Substitutions in a minibinder against Helicobacter flagellar protein FlgN

Target, FlgN: MVVLHSHLENALKQLKELIDLTERDIRDIKLAKHTEIFERNHQKQLAIQAFEKEKANIDVQMLSLKNQFPDKEMSELLDEKTSDFLNQMRESLFVLKEKNLIYSRMAFAVSEFYSSLIQQIIPHDTCDYKGSRHVGSHFLRVQA

Starting binder: MSEPTSEDVLDAVRRNNRRAIDAFEDALERVADYLRSDPSARDPNSPLRRLVDELAEALEAPR

Modelled complex:
Amino acid sequence: MVVLHSHLENALKQLKELIDLTERDIRDIKLAKHTEIFERNHQKQLAIQAFEKEKANIDVQMLSLKNQFPDKEMSELLDEKTSDFLNQMRESLFVLKEKNLIYSRMAFAVSEFYSSLIQQIIPHDTCDYKGSRHVGSHFLRVQA
Amino acid sequence: MSEPTSEDVLDAVRRNNRRAIDAFEDALERVADYLRSDPSARDPNSPLRRLVDELAEALEAPR
């Protein structure tokens, strides 16, 4: 149980870290702090990997516990502390899912905004210093 | 009730982070190409210059 509790605690720590990192991304994208977001992506990847490692160890410990007491239900084998950690992990997963959805929609909106600005500033139908506008560019472009 | 699995949530986080980084990187590369082709676009006081500088700095950050 001590080993199982340690893995559960570490896994929950990584989920809470991911929530915090995602909340920081939400704030930084509003402030156009893209460097912070790019740097934080490395931290997010490390936290995901750390969680996956702890989850694999939890699964091994759960299987070992069930194999020691094959006639007992899993609910009979889990102490209150383990059940509390699992509940906190489930709650943290819902929060992380929600925060990640918010971030994803903001990132998409910001990228569309930058694309629009680039289109307004960078001429897409004339790219040279001649400044010429092809009057028939819609006729001279390949049209189906 | 459809509860999220840890695998599903973490896959979504990975996917969304990659998408965001790719989109910002693409925007910056297009602006950088423009600045290389038209030196007059390098007005240090323009809002475009500040956007370009911030995006260029972000591309140098670890990913």

All structures and binding outcomes described here were computed predictions, not experimental measurements.

(1) V13A/N16D altered the binder's first helix, where Val13 had touched FlgN Ile48, Leu96 and Asn100, and Asn16 had met FlgN Asn100 and Ser104. The candidate ranked worse than the starting design, which remained the reference. No reliable binding mode emerged; lost packing or the added charge may have been responsible.

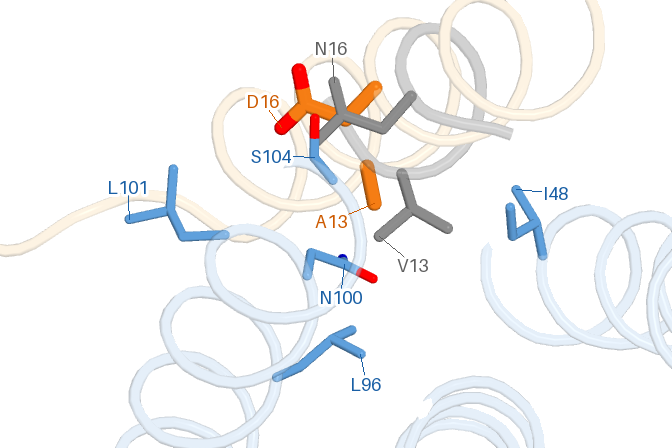
V13A/N16D near FlgN Ile48, Leu96, Asn100 and Ser104, with old side chains gray, new ones orange and target residues blue. In every panel, a dashed line is a polar contact in that particular model; only those that persist from model to model count as bonds in the text.

(2) P4A replaced a loop proline that lay against FlgN Phe94 and Lys97. Predicted binding was essentially unchanged, and the reference was kept. Ala4 made no lasting contact, but binder Met1 reached FlgN Lys55 and Met89, perhaps compensating.

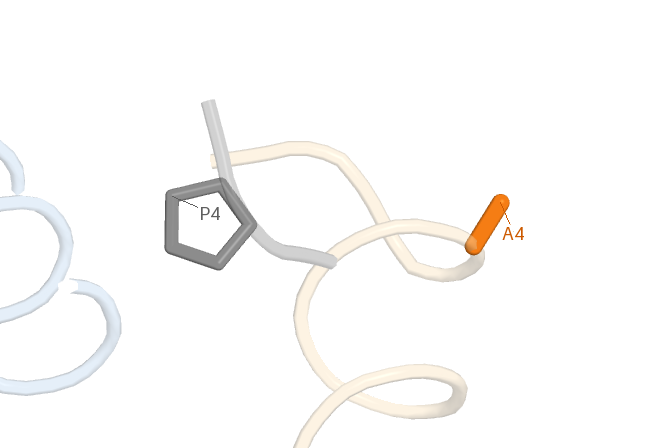
P4A, with the old binder superimposed on the new pose.

(3) A12L/V13T/D22E/F24D changed the first helix. Besides Val13, it replaced Ala12, which grazed FlgN Asn100; Asp22, which had no steady partner; and Phe24, nestled among FlgN Ile29, His34, Phe38, Val110, Ser111 and Tyr114. The candidate was predicted to bind more weakly and was dropped. Its placement was uncertain, although a carboxylate would plausibly suit the largely hydrophobic surroundings of position 24 poorly.

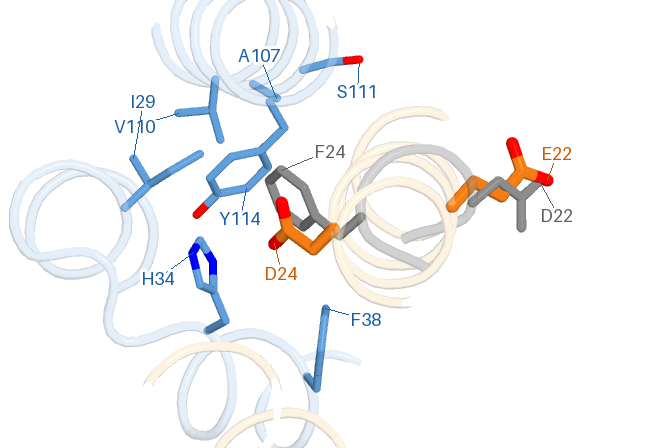
D22E/F24D, with FlgN Ile29, His34, Phe38 and Tyr114.

(4) A27Q lengthened a first-helix residue that only brushed FlgN Tyr114 and Ile118. It ranked about level with the reference and was not adopted. The complex was too uncertain to assign contacts to Gln27.

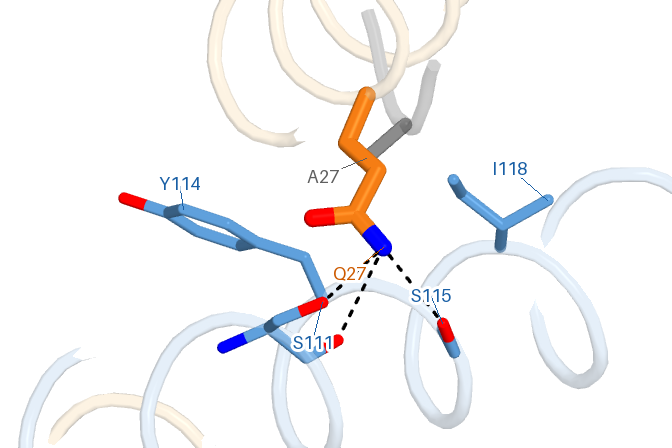
A27Q beside FlgN Tyr114 and Ile118.

(5) E3F/L10A/P62G/R63N replaced Glu3, salt-bridged to FlgN Arg90; Leu10, resting on FlgN Ile48 and Phe51; and tail residues that skimmed FlgN Glu39 and Phe38. The set was expected to reduce affinity and was discarded. No dependable pose was obtained, possibly because both the charge pair and the leucine's bulk were removed.

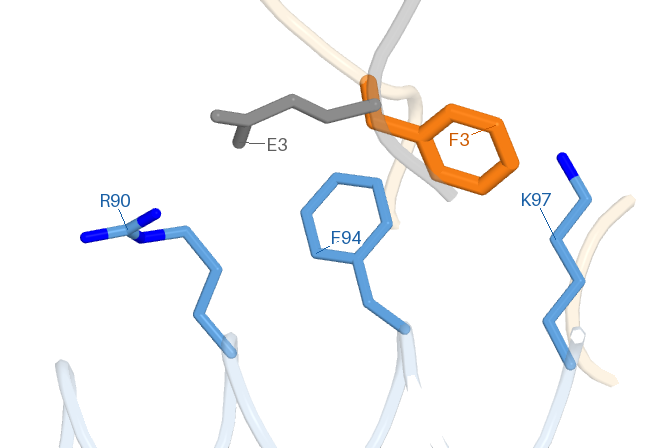
E3F overlaid on the earlier pose, near FlgN Arg90, Phe94 and Lys97.

(6) P4E put an acid in place of the proline adjoining FlgN Phe94 and Lys97. The ranking hardly moved, so the reference stood. Glu4 found no stable partner, the binder shifted, and its Leu51 left FlgN Tyr114. As with alanine, the proline's contacts appeared dispensable.

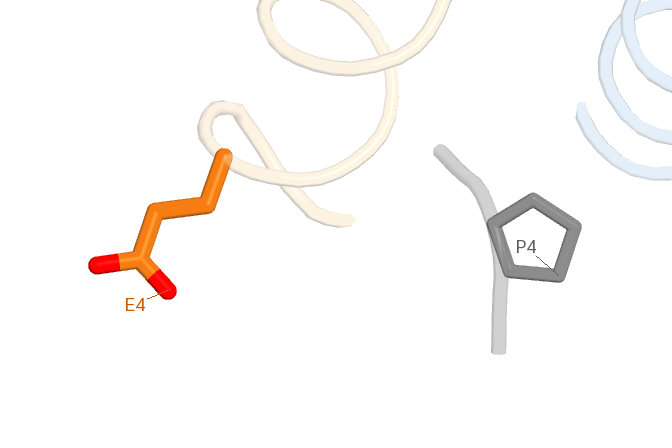
P4E, with the old binder superimposed on the new pose.

(7) V9L/A20R/S37W/P62F enlarged Val9, which contacted FlgN Leu93, Leu96 and Lys97, and Ala20, which met FlgN Tyr103. Binder Ser37 and Pro62 had little or no contact. This candidate ranked worse and was set aside. It could not be placed confidently; crowding along the first helix or burial of the arginine's charge were possible causes.

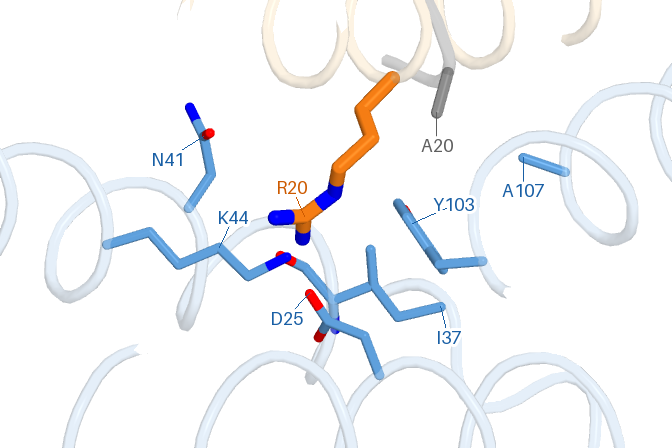
A20R overlaid on the earlier pose, near FlgN Ile37, Tyr103 and Ala107.

(8) V13L/R30D enlarged the valine facing FlgN Ile48, Leu96 and Asn100 and reversed the charge of a residue touching FlgN Ile118. Predicted affinity was similar, and the reference was retained. The binder sat differently, with Leu13 against FlgN Ile37, Asn41 and Tyr103, and Asp30 paired with FlgN Lys55 but near the like-charged Asp59. The tie therefore said little about the original site.

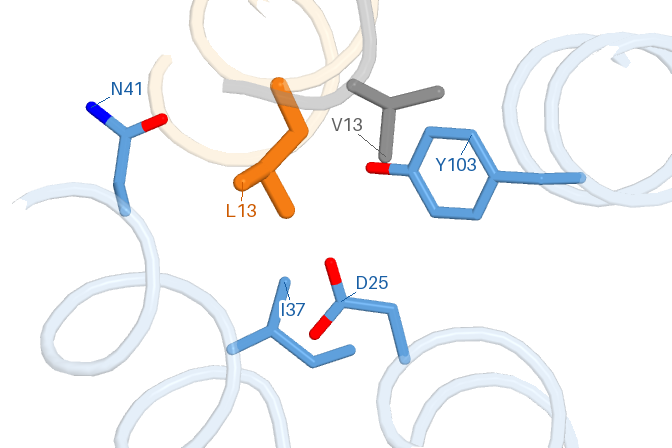
V13L near FlgN Ile37, Asn41 and Tyr103, with the old binder superimposed on the new pose.

(9) I21R/F24L changed Ile21, which touched FlgN Phe38 and Asn41, and Phe24, in the hydrophobic patch one turn along. The pair ranked better and became the reference. Arg21 still met FlgN Phe38, and Leu24 kept FlgN His34, Phe38 and Tyr114. Contacts were lost here and at binder Pro4 and Ala58, so they did not explain the gain, and neither substitution could be credited alone.

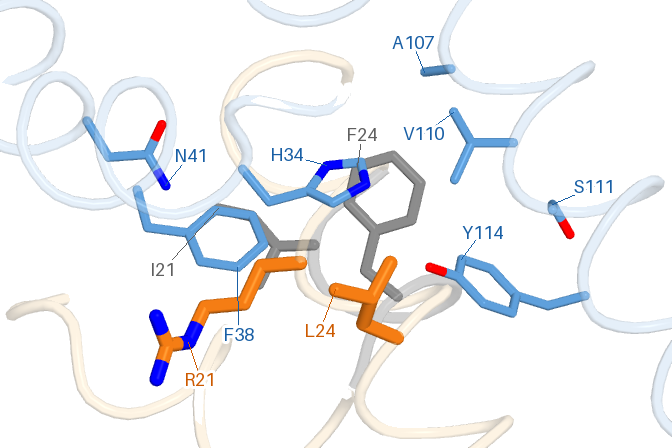
I21R/F24L beside FlgN His34, Phe38, Asn41 and Tyr114.

(10) A12E/V13T replaced Ala12, whose backbone hydrogen-bonded to FlgN Asn100, and Val13, then against FlgN Leu96 and Asn100. Weaker binding was predicted, and the pair was not kept. Glu12 nevertheless formed a salt bridge with FlgN Lys97, while Thr13 touched FlgN Ile48 and hydrogen-bonded to Asn100. Lost packing, between position 13 and FlgN Leu96 and between binder Leu48 and FlgN Ile121, may have outweighed these additions.

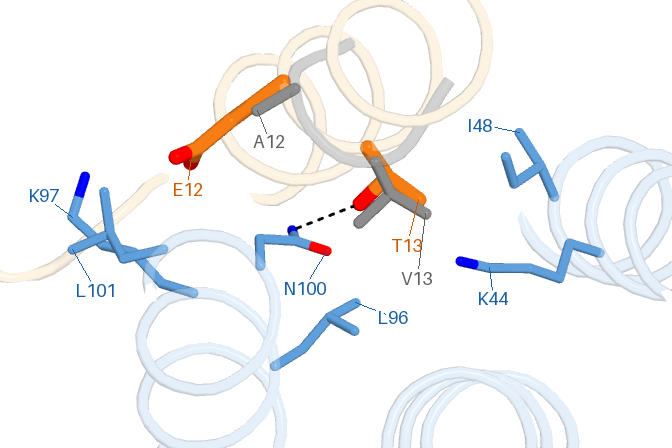
A12E/V13T near FlgN Ile48, Leu96, Lys97 and Asn100.

(11) L10D/R19L/A27W/A61E altered residues that had respectively engaged FlgN Phe51, Ser104 (by a hydrogen bond), Tyr114, and Thr35 with Phe38. The candidate ranked far worse and was rejected. No trustworthy arrangement resulted. Acids facing aromatic rings, or the bulky tryptophan, could have disrupted the fit.

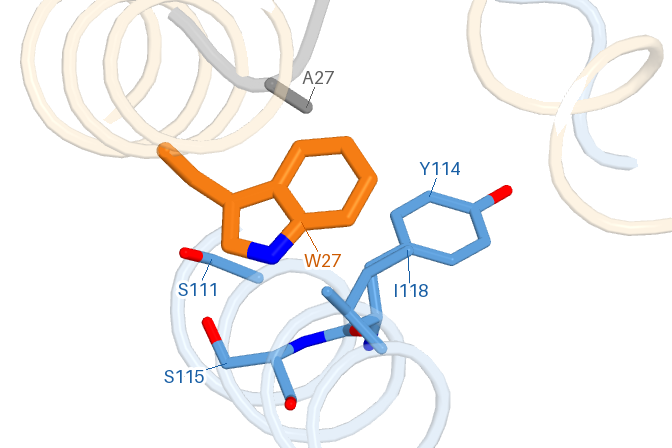
A27W beside FlgN Ser111, Tyr114, Ser115 and Ile118.

(12) N17Q added a methylene to a first-helix amide that hydrogen-bonded to FlgN Asn41 and touched Lys44. It was predicted to stabilize the complex and was carried into the reference. Gln17 hydrogen-bonded to both the backbone and side chain of FlgN Asn41. The binder shifted, its Asn16 gaining hydrogen bonds to FlgN Ser104 and the Asn100 backbone, and its Pro4 regaining FlgN Lys97. The longer reach probably let the helix settle more favorably.

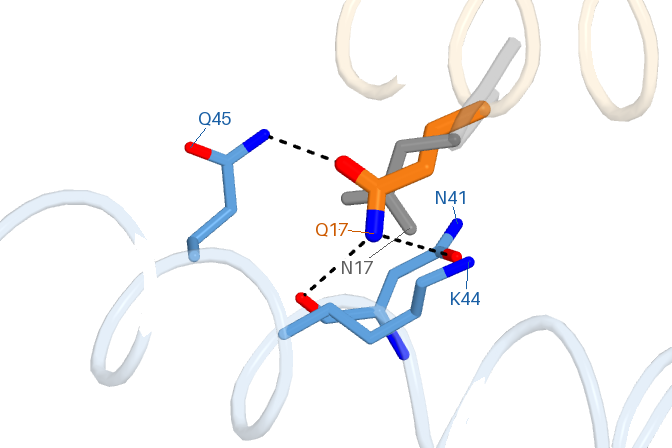
N17Q near FlgN Asn41, Lys44 and Gln45.

(13) P47I replaced a second-helix proline in marginal contact with FlgN Ile121. It ranked worse, leaving the reference unchanged. Ile47 did pack against that residue, so the contacts offered no explanation; proline may have helped shape the binder locally.

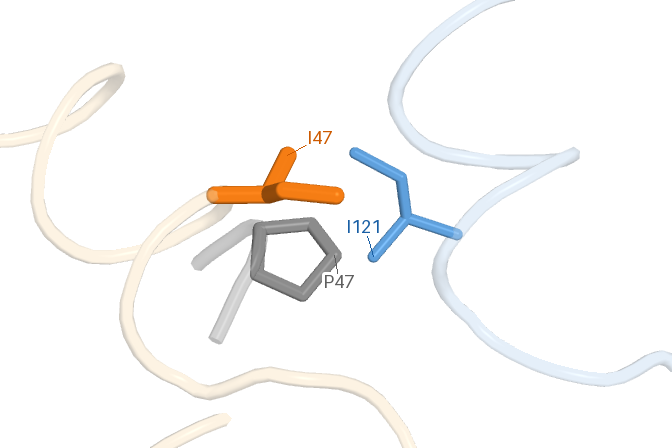
P47I beside FlgN Ile121.

(14) R14M/Q17M/V31E/L59V exchanged Arg14, which lay on FlgN Ile48 and paired with Glu52; Gln17, bonded to FlgN Asn41; and Val31 and Leu59, which covered FlgN Ile118 and Phe38, respectively. Much weaker binding was predicted, and the reference stayed. The binding mode was unresolved. Removing polar partners while setting a charge against a hydrophobic residue was a plausible cause.

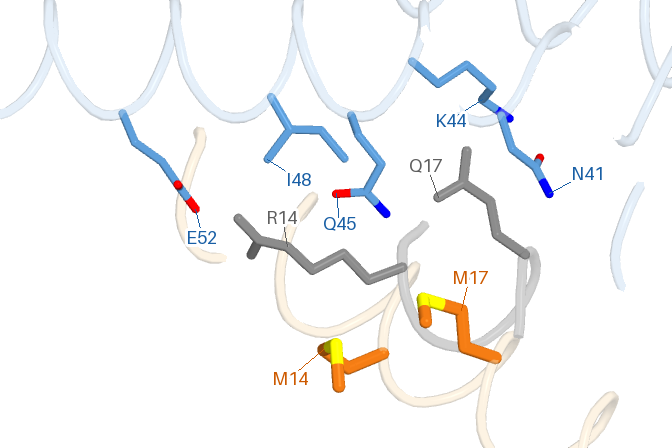
R14M/Q17M overlaid on the earlier pose, near FlgN Asn41, Ile48 and Glu52.

(15) A12E/V13Q/R19A/A20F changed Ala12, backbone-bonded to FlgN Asn100; Val13, against FlgN Ile48, Leu96 and Asn100; Arg19, by then without a steady partner; and Ala20, next to FlgN Tyr103. The candidate ranked far better and became the reference. Phe20 reached FlgN Ile29, His34, Ile37, Phe38, Tyr103, Ala107 and Val110. Gln13 hydrogen-bonded to FlgN Thr22, Lys44 and Asn100, and Glu12 engaged FlgN Lys97 and Asn100. Ala19 remained free, and binder Asn16 lost FlgN Ser104. Filling a hydrophobic pocket and satisfying polar groups probably helped, although no substitution was isolated, and A12E had also appeared in the lower-ranked candidate 10.

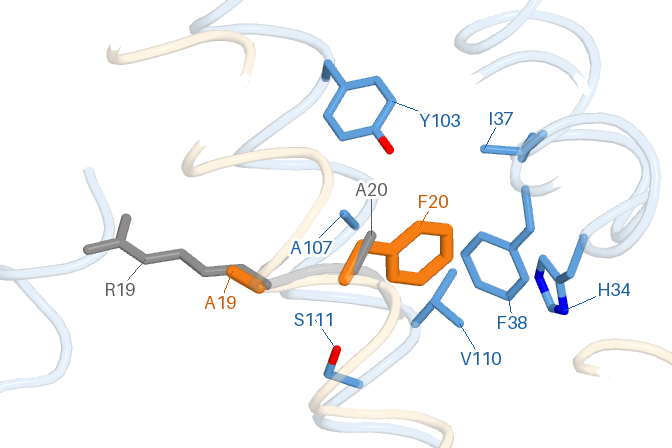
R19A/A20F, with FlgN His34, Ile37, Phe38, Tyr103 and Val110.

(16) E3Q/L10T neutralized the salt-bridge partner of FlgN Arg90 and shortened the leucine on FlgN Ile48 and Phe51. The pair was expected to reduce affinity and was not retained. Gln3 hydrogen-bonded to the FlgN Arg90 backbone, Thr10 kept the leucine's neighbors and bonded to FlgN Glu52, and binder Phe20 lost FlgN Tyr103. The new hydrogen bonds apparently did not make up for the lost charge pair or hydrophobic bulk.

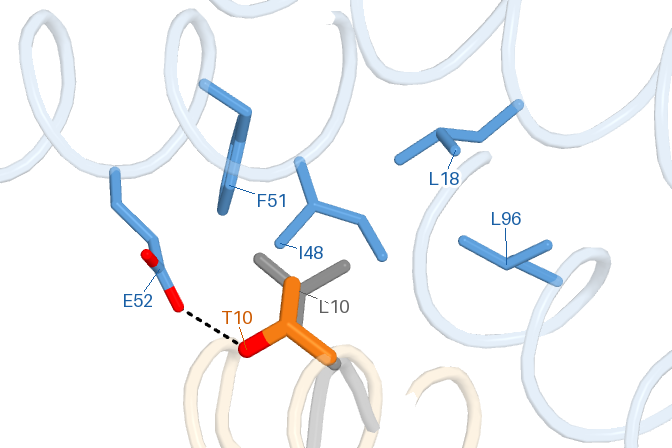
L10T near FlgN Ile48, Phe51 and Glu52.

Candidate 15 was the best overall and ranked far better than the start, with a confidently predicted interface. It carried A12E/V13Q/N17Q/R19A/A20F/I21R/F24L.

Final binder: MSEPTSEDVLDEQRRNQRAFRDALEDALERVADYLRSDPSARDPNSPLRRLVDELAEALEAPR

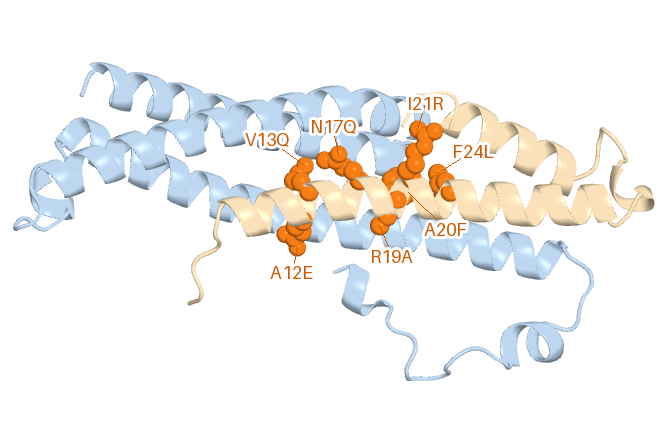
The final complex, with FlgN pale blue, the binder pale orange and side chains differing from the start as orange spheres.

Overall, the predictions favored a first helix that matched both the hydrophobic and polar patches of FlgN. Its nonpolar contacts came from aliphatic Val9 and Leu10, aromatic Phe20 in the pocket around FlgN Ile37 and Tyr103, Leu24 against FlgN Phe38 and Tyr114, and Val31 on FlgN Ile118. Leucines 48, 51, 55 and 59 of the binder's second helix extended this surface. Long polar side chains were favored between positions 10 and 20: Gln13 and Gln17 toward FlgN Asn100 and Asn41, and Glu12 and Arg14 opposite FlgN Lys97 and Glu52. Binder Glu3 added a salt bridge to FlgN Arg90. Only N17Q improved the ranking as a lone substitution.

The predictions disfavored isoleucine at binder position 47. They also disfavored combinations that put acids at hydrophobic positions 10, 24 or 31, shortened Leu10, placed alanine or threonine at 13 or arginine at 20, or removed the charge at 3 or 14, although none of these changes was tested alone.